# Editing a helical minibinder against FliE

A phenylalanine sat midway along the binding site on the flagellar hook-basal body complex protein FliE from Betaproteobacteria, its ring part of a long, mostly helical surface. The starting design, a 65-residue minibinder, laid two helices along that surface. All structures and binding effects described here were computed, and none was measured.

Target sequence: MSGAKLGTPDRAAATTDGGFIDAIGGALDKVSQLQANSSGLSKEFQMENPDVGLEETMIAMQKASLGFQAAVQVRNKVVQAYNDIMNMNV

Starting binder: SLSPAQKKIIKEYKEKTKEMMDEQHKEIVAMIKKVEDPEQKEKLEKRKKILEGNTEEFKEDVKNL

Structure prediction before any mutation:
Amino acid sequence: MSGAKLGTPDRAAATTDGGFIDAIGGALDKVSQLQANSSGLSKEFQMENPDVGLEETMIAMQKASLGFQAAVQVRNKVVQAYNDIMNMNV
Amino acid sequence: SLSPAQKKIIKEYKEKTKEMMDEQHKEIVAMIKKVEDPEQKEKLEKRKKILEGNTEEFKEDVKNL
Repeated sequence: MSGAKLGTPDRAAATTDGGFIDAIGGALDKVSQLQANSSGLSKEFQMENPDVGLEETMIAMQKASLGFQAAVQVRNKVVQAYNDIMNMNV
Repeated sequence: SLSPAQKKIIKEYKEKTKEMMDEQHKEIVAMIKKVEDPEQKEKLEKRKKILEGNTEEFKEDVKNL
């Protein structure tokens, strides 16, 4: 009577190119966005724009660094997805 | 096995991430030269070391992708 439990796993989400590609693409987009903001503030600070302070610039640089660390975790996401597929065996 | 599309996006990921690491490194070096306050310069030097460590971790993480 419990056959519905096995029939609900979304196999497409675990094996589709779209899910995998979207995960990697999303990480790249986030890092690119944070890096662009960091680069803009860094350049303005170096040009001595009085509206841009050192603290604000260093915070933006730290955010880009944290975004980069998140992008490094792409390998972990790929490994986790592979392990999930292997663990779905009956 | 990975599809051709998956292999392509992984290659793009490696290339773009390496470019961003190089850009962040250049930014930190430029800021170290610009900042005069010794305390803030030391903070930037520590962040440079952290970035360099993260770069090596990235190279190891993607070696087998």

That phenylalanine, F68 of the target, met the binder's first helix. Each mutant was made from the baseline, the best design up to that point, and compared with it.

## 1. A30->V + K34->E

Late in the first helix, binder A30 grazed target Q46, while K34 lay against Q46 and formed a salt bridge with target E48. The mutant ranked worse and was dropped. It could not be placed reliably on the target. Repulsion between E34 and E48 was a plausible cause, although the valine may also have contributed.

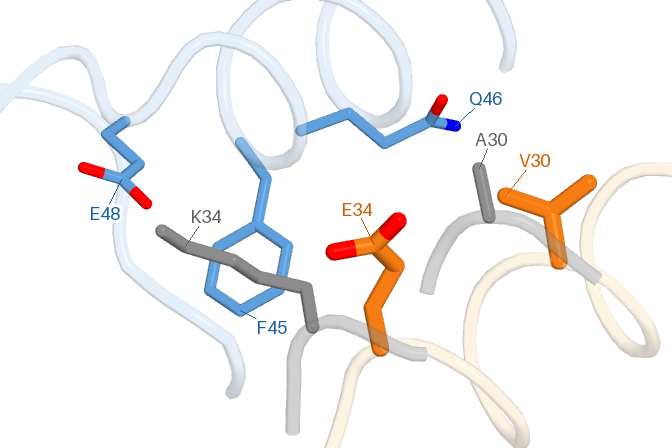
Binder edits A30->V + K34->E near target F45, Q46 and E48, with old side chains gray, new ones orange and target residues blue. Only one of the repeated predictions is pictured each time, with dashes for its possible hydrogen bonds; the text goes by what most predictions agree on, which may be fewer bonds.

## 2. K34->D

Here the binder lysine paired with target E48 was replaced on its own. Computed binding went down, and K34 stayed. No dependable complex emerged, probably because aspartate put a negative charge near E48 and lacked lysine's long stem for packing.

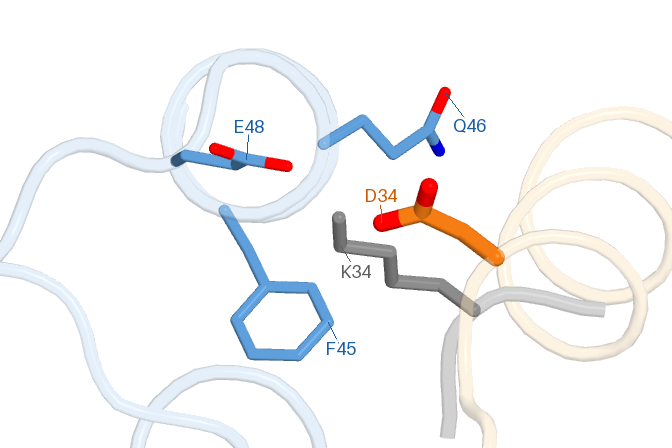
Binder edit K34->D beside target F45, Q46 and E48.

## 3. A5->L + T17->H

In the binder's first helix, A5 brushed target D17 and I21, and T17 rested against target F68. The pair was expected to hurt and was discarded. The binding mode became uncertain. Both replacements added bulk and may have crowded the interface, but their effects could not be separated.

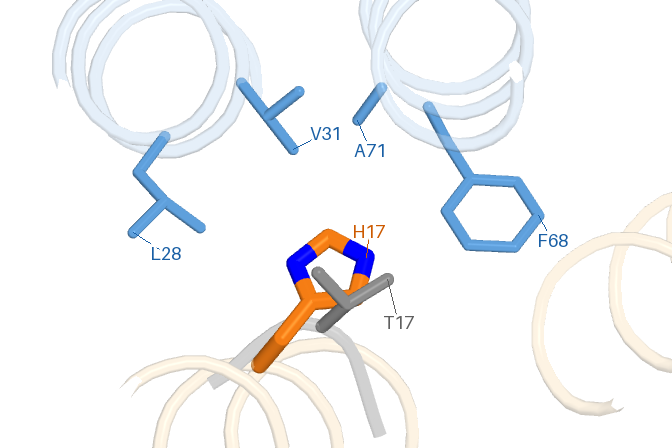
Binder edit T17->H, overlaid on the baseline's pose, with target L28, V31, F68 and A71.

## 4. Q24->F

Binder Q24, near the middle of the interface, hydrogen-bonded to target Q35 and the backbone of A64. The phenylalanine mutant underperformed in silico, so glutamine remained. It had no well-defined position on FliE. Even with target F68 nearby, a rigid ring unable to make the amide's hydrogen bonds apparently suited this spot poorly.

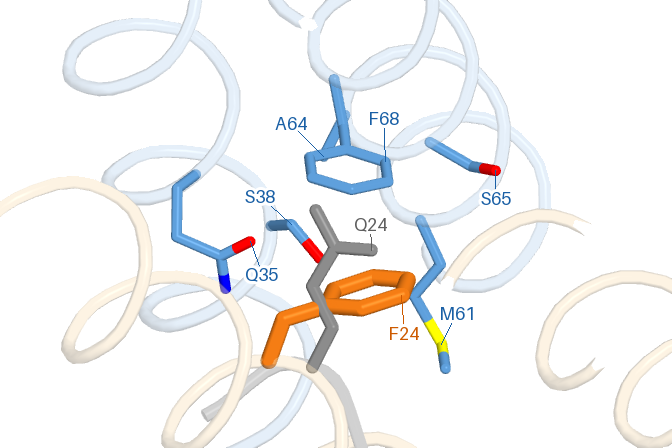
Binder edit Q24->F, overlaid on the baseline's pose, among target Q35, S38, M61, A64, S65 and F68.

## 5. E27->D

One turn farther along, binder E27 hydrogen-bonded to target Q35, S38 and S39 and packed against S39 and S42. With aspartate, computed binding went up, and the mutant became the baseline.

D27 kept the packing and the bond to S39, gave up those to Q35 and S38, and gained a salt bridge with target K43. Aspartate carries the same charge on a chain one methylene shorter. The new charge pair, perhaps helped by reduced flexibility, seemed to outweigh the lost hydrogen bonds.

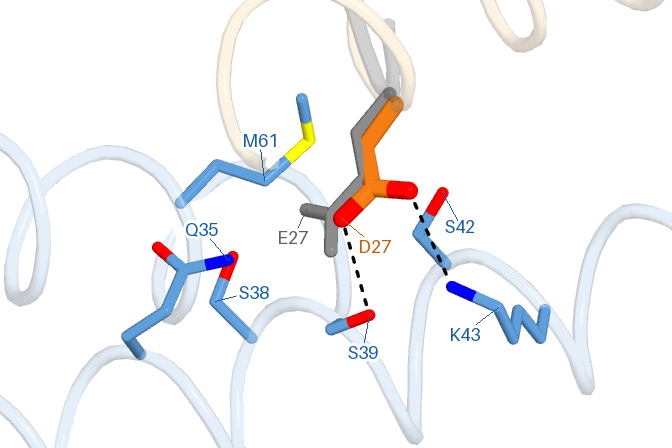
Binder edit E27->D with target Q35, S38, S39, S42, K43 and M61.

## 6. E57->D

The same shortening was applied to E57 in the binder's second helix, which had no lasting contact with FliE. The mutant ranked about the same and was not kept. D57 likewise found no partner, which probably explained the indifference, although binder T17 and L65 lost their packing against target F68 and R75, respectively.

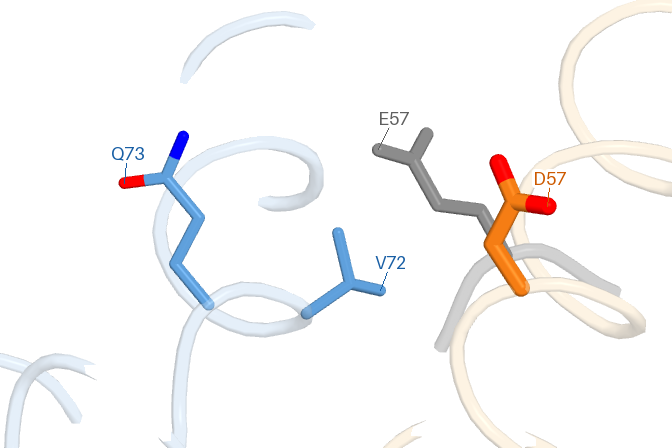
Binder edit E57->D near target V72 and Q73.

## 7. D27->Y

Binder D27 engaged target S39 and S42 and paired with K43. Tyrosine was expected to make a weaker binder, and aspartate was retained. The mutant gave no trustworthy docked arrangement. A large neutral ring could not form the salt bridge and may have been too bulky beside the serines.

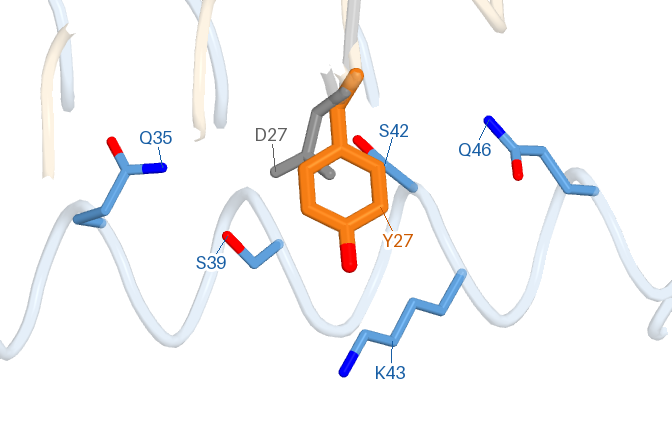
Binder edit D27->Y facing target Q35, S39, S42, K43 and Q46.

## 8. S1->W

The binder's terminal S1 made a hydrogen bond through its backbone to target Y82. Computed binding hardly moved, and the edit was left behind. W1 only skimmed target Y82 and I85, while contacts elsewhere were both gained and lost. On a free chain end, the ring probably buried too little surface to matter.

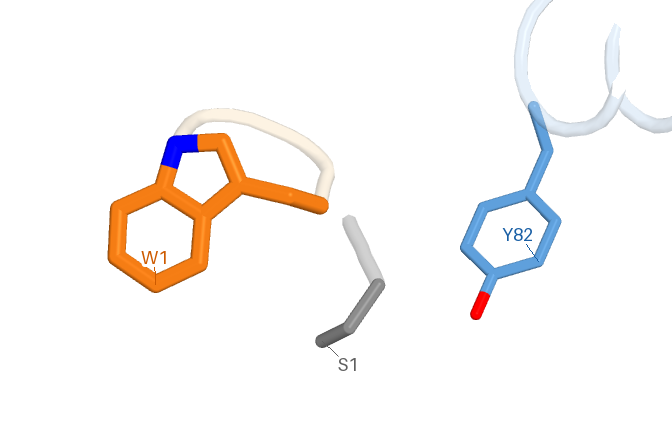
Binder edit S1->W next to target Y82.

## 9. K34->Y

In the current baseline, binder K34 lay along target F45, Q46 and E48, bonding to the Q46 backbone and pairing with the E48 carboxylate. The tyrosine mutant ranked worse and was set aside. Its placement was unreliable. Since a neutral residue also fared poorly here, losing lysine's interactions seemed costly even without charge repulsion.

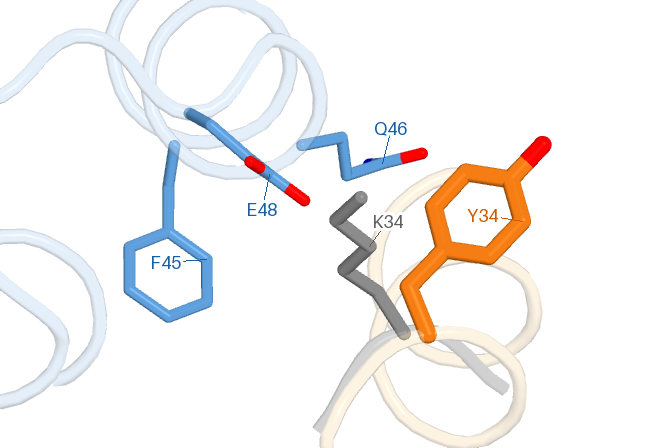
Binder edit K34->Y alongside target F45, Q46 and E48.

## 10. E12->Q

Binder E12, in the first helix, made only glancing contact with target L28. Removing its charge was expected neither to help nor to hurt, and the baseline stood. Q12 touched L28 just as lightly, suggesting that charge mattered little at this edge of the interface.

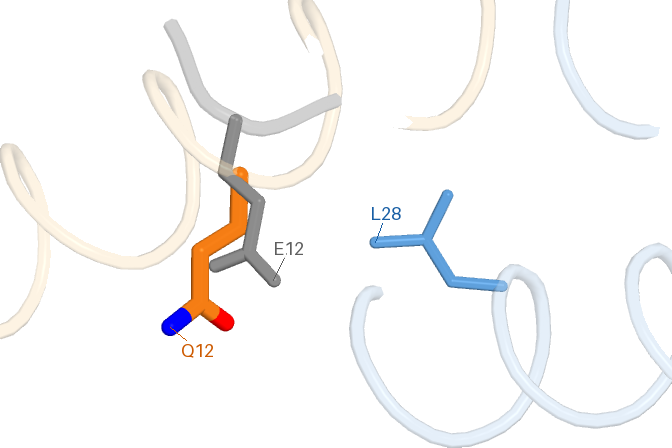
Binder edit E12->Q near target L28.

## 11. M20->L

Midway along the first helix, binder M20 nestled among target V31, S32, Q35 and F68. The leucine mutant outperformed the baseline in silico and replaced it.

L20 touched the same residues. Nearby, binder E12 and K16 settled against target L28 and binder E23 gained a hydrogen bond to Q35, while binder T17 left F68 and R47 lost its bond to the target M58 backbone. Leucine has fewer rotatable bonds than methionine and may have filled the space at a lower entropic cost, but its contacts alone did not explain the gain.

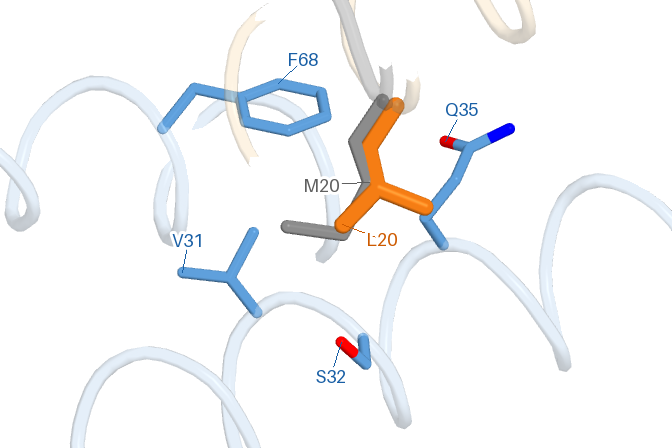
Binder edit M20->L among target V31, S32, Q35 and F68.

## 12. Y13->I + Q24->L

Binder Y13 touched target I24 and hydrogen-bonded to the A71 backbone. Binder Q24 now bonded to target Q35, S38 and the M61 backbone, and packed against Q35 and F68. Computed binding went down sharply, and neither edit survived.

No convincing bound structure was found. Leucine, like phenylalanine earlier, could not supply glutamine's hydrogen bonds, and isoleucine removed the aromatic ring at position 13. Either loss, or both, could have been responsible.

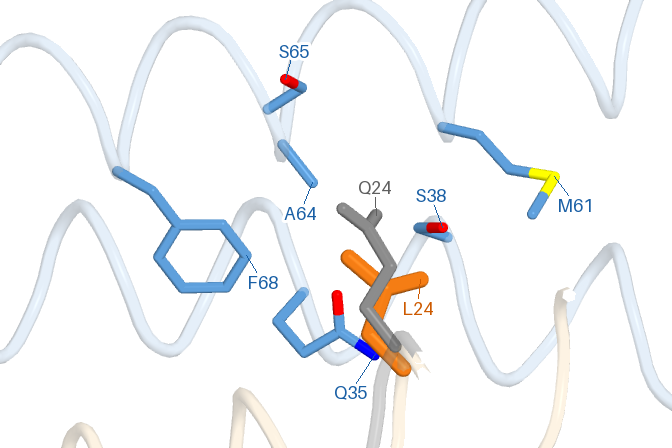
Binder edit Q24->L, overlaid on the baseline's pose, with target Q35, S38, M61, A64, S65 and F68.

## 13. L2->A

In the binder's opening loop, L2 leaned on target Y82. Trimming it to alanine was expected to hurt, so leucine stayed. A2 made no persistent contact, presumably because a methyl group could not reach the ring. Farther away, binder E12 left target L28, and binder E23 switched its hydrogen bond from target Q35 to S39.

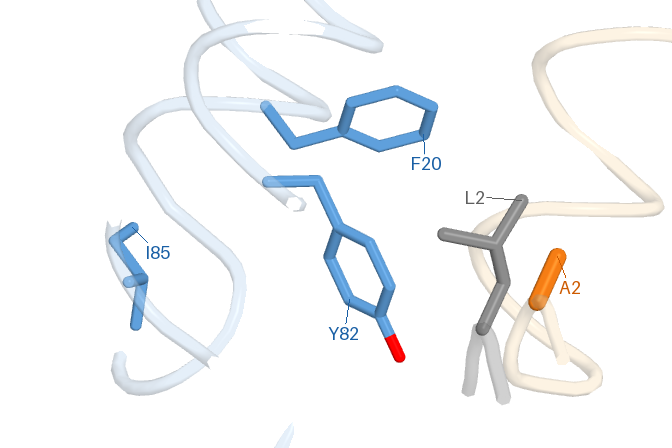
Binder edit L2->A near target F20, Y82 and I85.

## 14. L20->I + E23->R

Binder L20 sat against target V31, S32, Q35 and F68, and binder E23 hydrogen-bonded to Q35. This mutant ranked far worse and was rejected. I20 retained only V31, and R23 scarcely reached Q35. Isoleucine branches closer to the backbone than leucine, which may have spoiled the fit, but the charge reversal could equally have mattered.

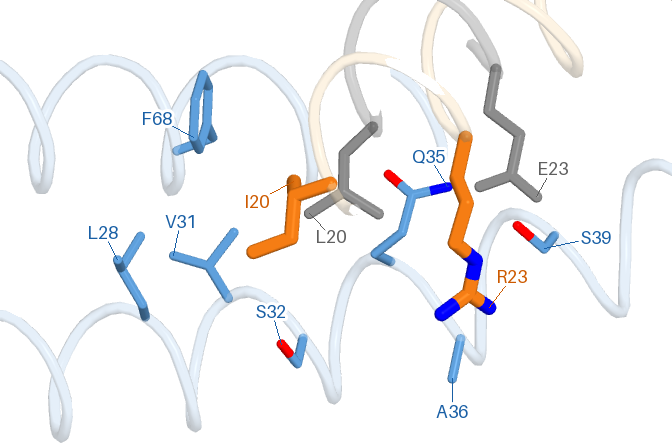
Binder edits L20->I + E23->R with target L28, V31, S32, Q35, A36, S39 and F68.

## 15. L20->T + E23->R

Threonine now replaced the binder leucine lying between target V31 and F68, and arginine again replaced the glutamate bonded to target Q35. The result was expected to be a much weaker binder, leaving the baseline unchanged.

T20 touched V31 and Q35 but missed S32 and F68, while R23 rested on Q35 without a hydrogen bond. The salt bridge from binder D27 to target K43 also disappeared. This mutant and the previous one shared both R23 and the loss of F68 contact at position 20, so neither feature could be blamed alone.

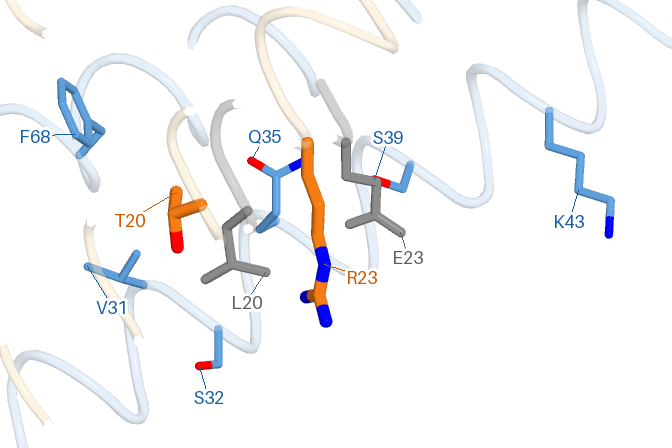
Binder edits L20->T + E23->R with target V31, S32, Q35, S39, K43 and F68.

## 16. Y13->F

This edit removed the hydroxyl from binder Y13, which packed against target I24 and bonded to the A71 backbone. Computed binding went up, and the edit was carried forward.

F13 lost the hydrogen bond but contacted target I24, L28, A71, V72 and R75. The binder's N-terminal end also gained contacts with target F20 and Y82. With no hydroxyl to satisfy, the ring was probably free to settle more fully into this largely nonpolar patch.

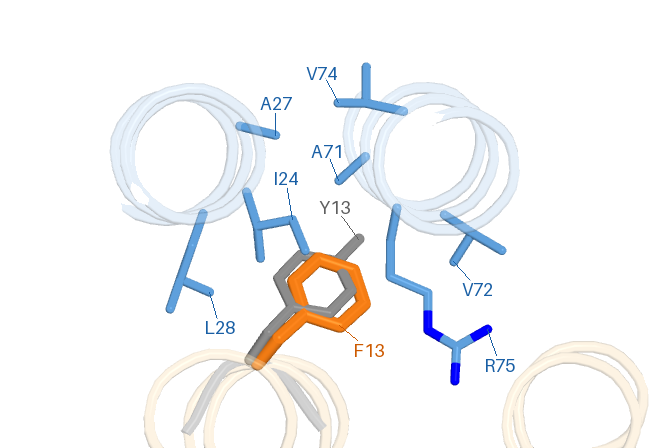
Binder edit Y13->F among target I24, A27, L28, A71, V72, V74 and R75.

## 17. E23->Q + R47->Q

Binder E23 hydrogen-bonded to target Q35, while R47, in the second helix, lay against target M61 and Q62. Together the edits were expected to help, and both were adopted.

Q23 packed against Q35, and Q47 bonded to the target M58 backbone. New hydrogen bonds joined binder Q24, N54 and D61 to target S38, the S65 backbone and N76, respectively, though some packing was lost elsewhere. The neutral amides may have let the helices seat better, but neither edit was tested alone.

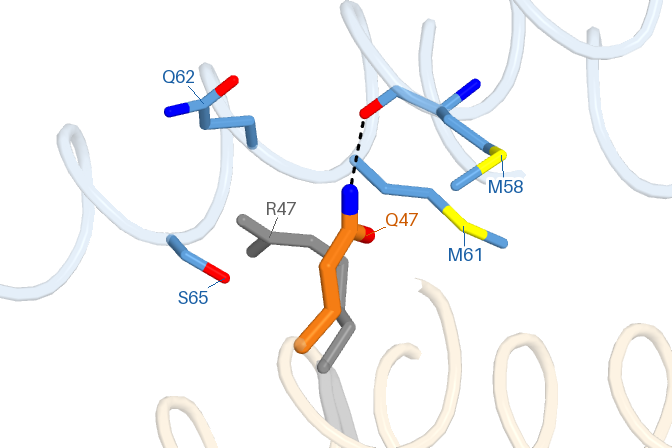
Binder edit R47->Q beside target M58, M61, Q62 and S65.

## The resulting design

The best design carried Y13->F + M20->L + E23->Q + E27->D + R47->Q. It ranked far better than the start, and its interface was predicted with confidence.

Final binder: SLSPAQKKIIKEFKEKTKELMDQQHKDIVAMIKKVEDPEQKEKLEKQKKILEGNTEEFKEDVKNL

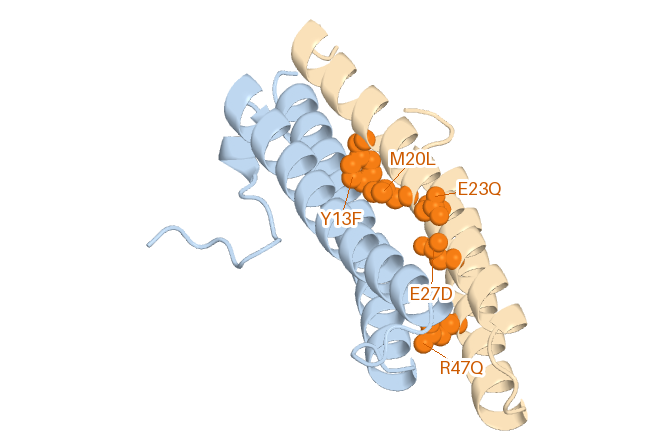
The whole final complex, with the target pale blue, the binder pale orange and side chains that differ from the start as orange spheres.

## What FliE wanted from a binder

The predictions favored well-fitted nonpolar side chains along the first helix: phenylalanine at binder position 13 between target I24, L28 and V72, and leucine at 20 against V31 and F68. In the opening loop, leucine at 2 was preferred to alanine beside target Y82. Binder I9, I10, M21, I28 and M31 extended this hydrophobic face, although they were never varied.

Among polar positions, the predictions favored glutamine at 24 for hydrogen bonding, aspartate at 27 opposite target K43, and lysine at 34 opposite target E48. Glutamines at 23 and 47 were favored as a pair, whereas the edits at peripheral positions 1, 12 and 57 made little difference.

The computed results argued against acids or tyrosine at 34, phenylalanine at 24 and tyrosine at 27. They argued most strongly against isoleucine at 13 combined with leucine at 24, and against a beta-branched residue at 20 combined with arginine at 23.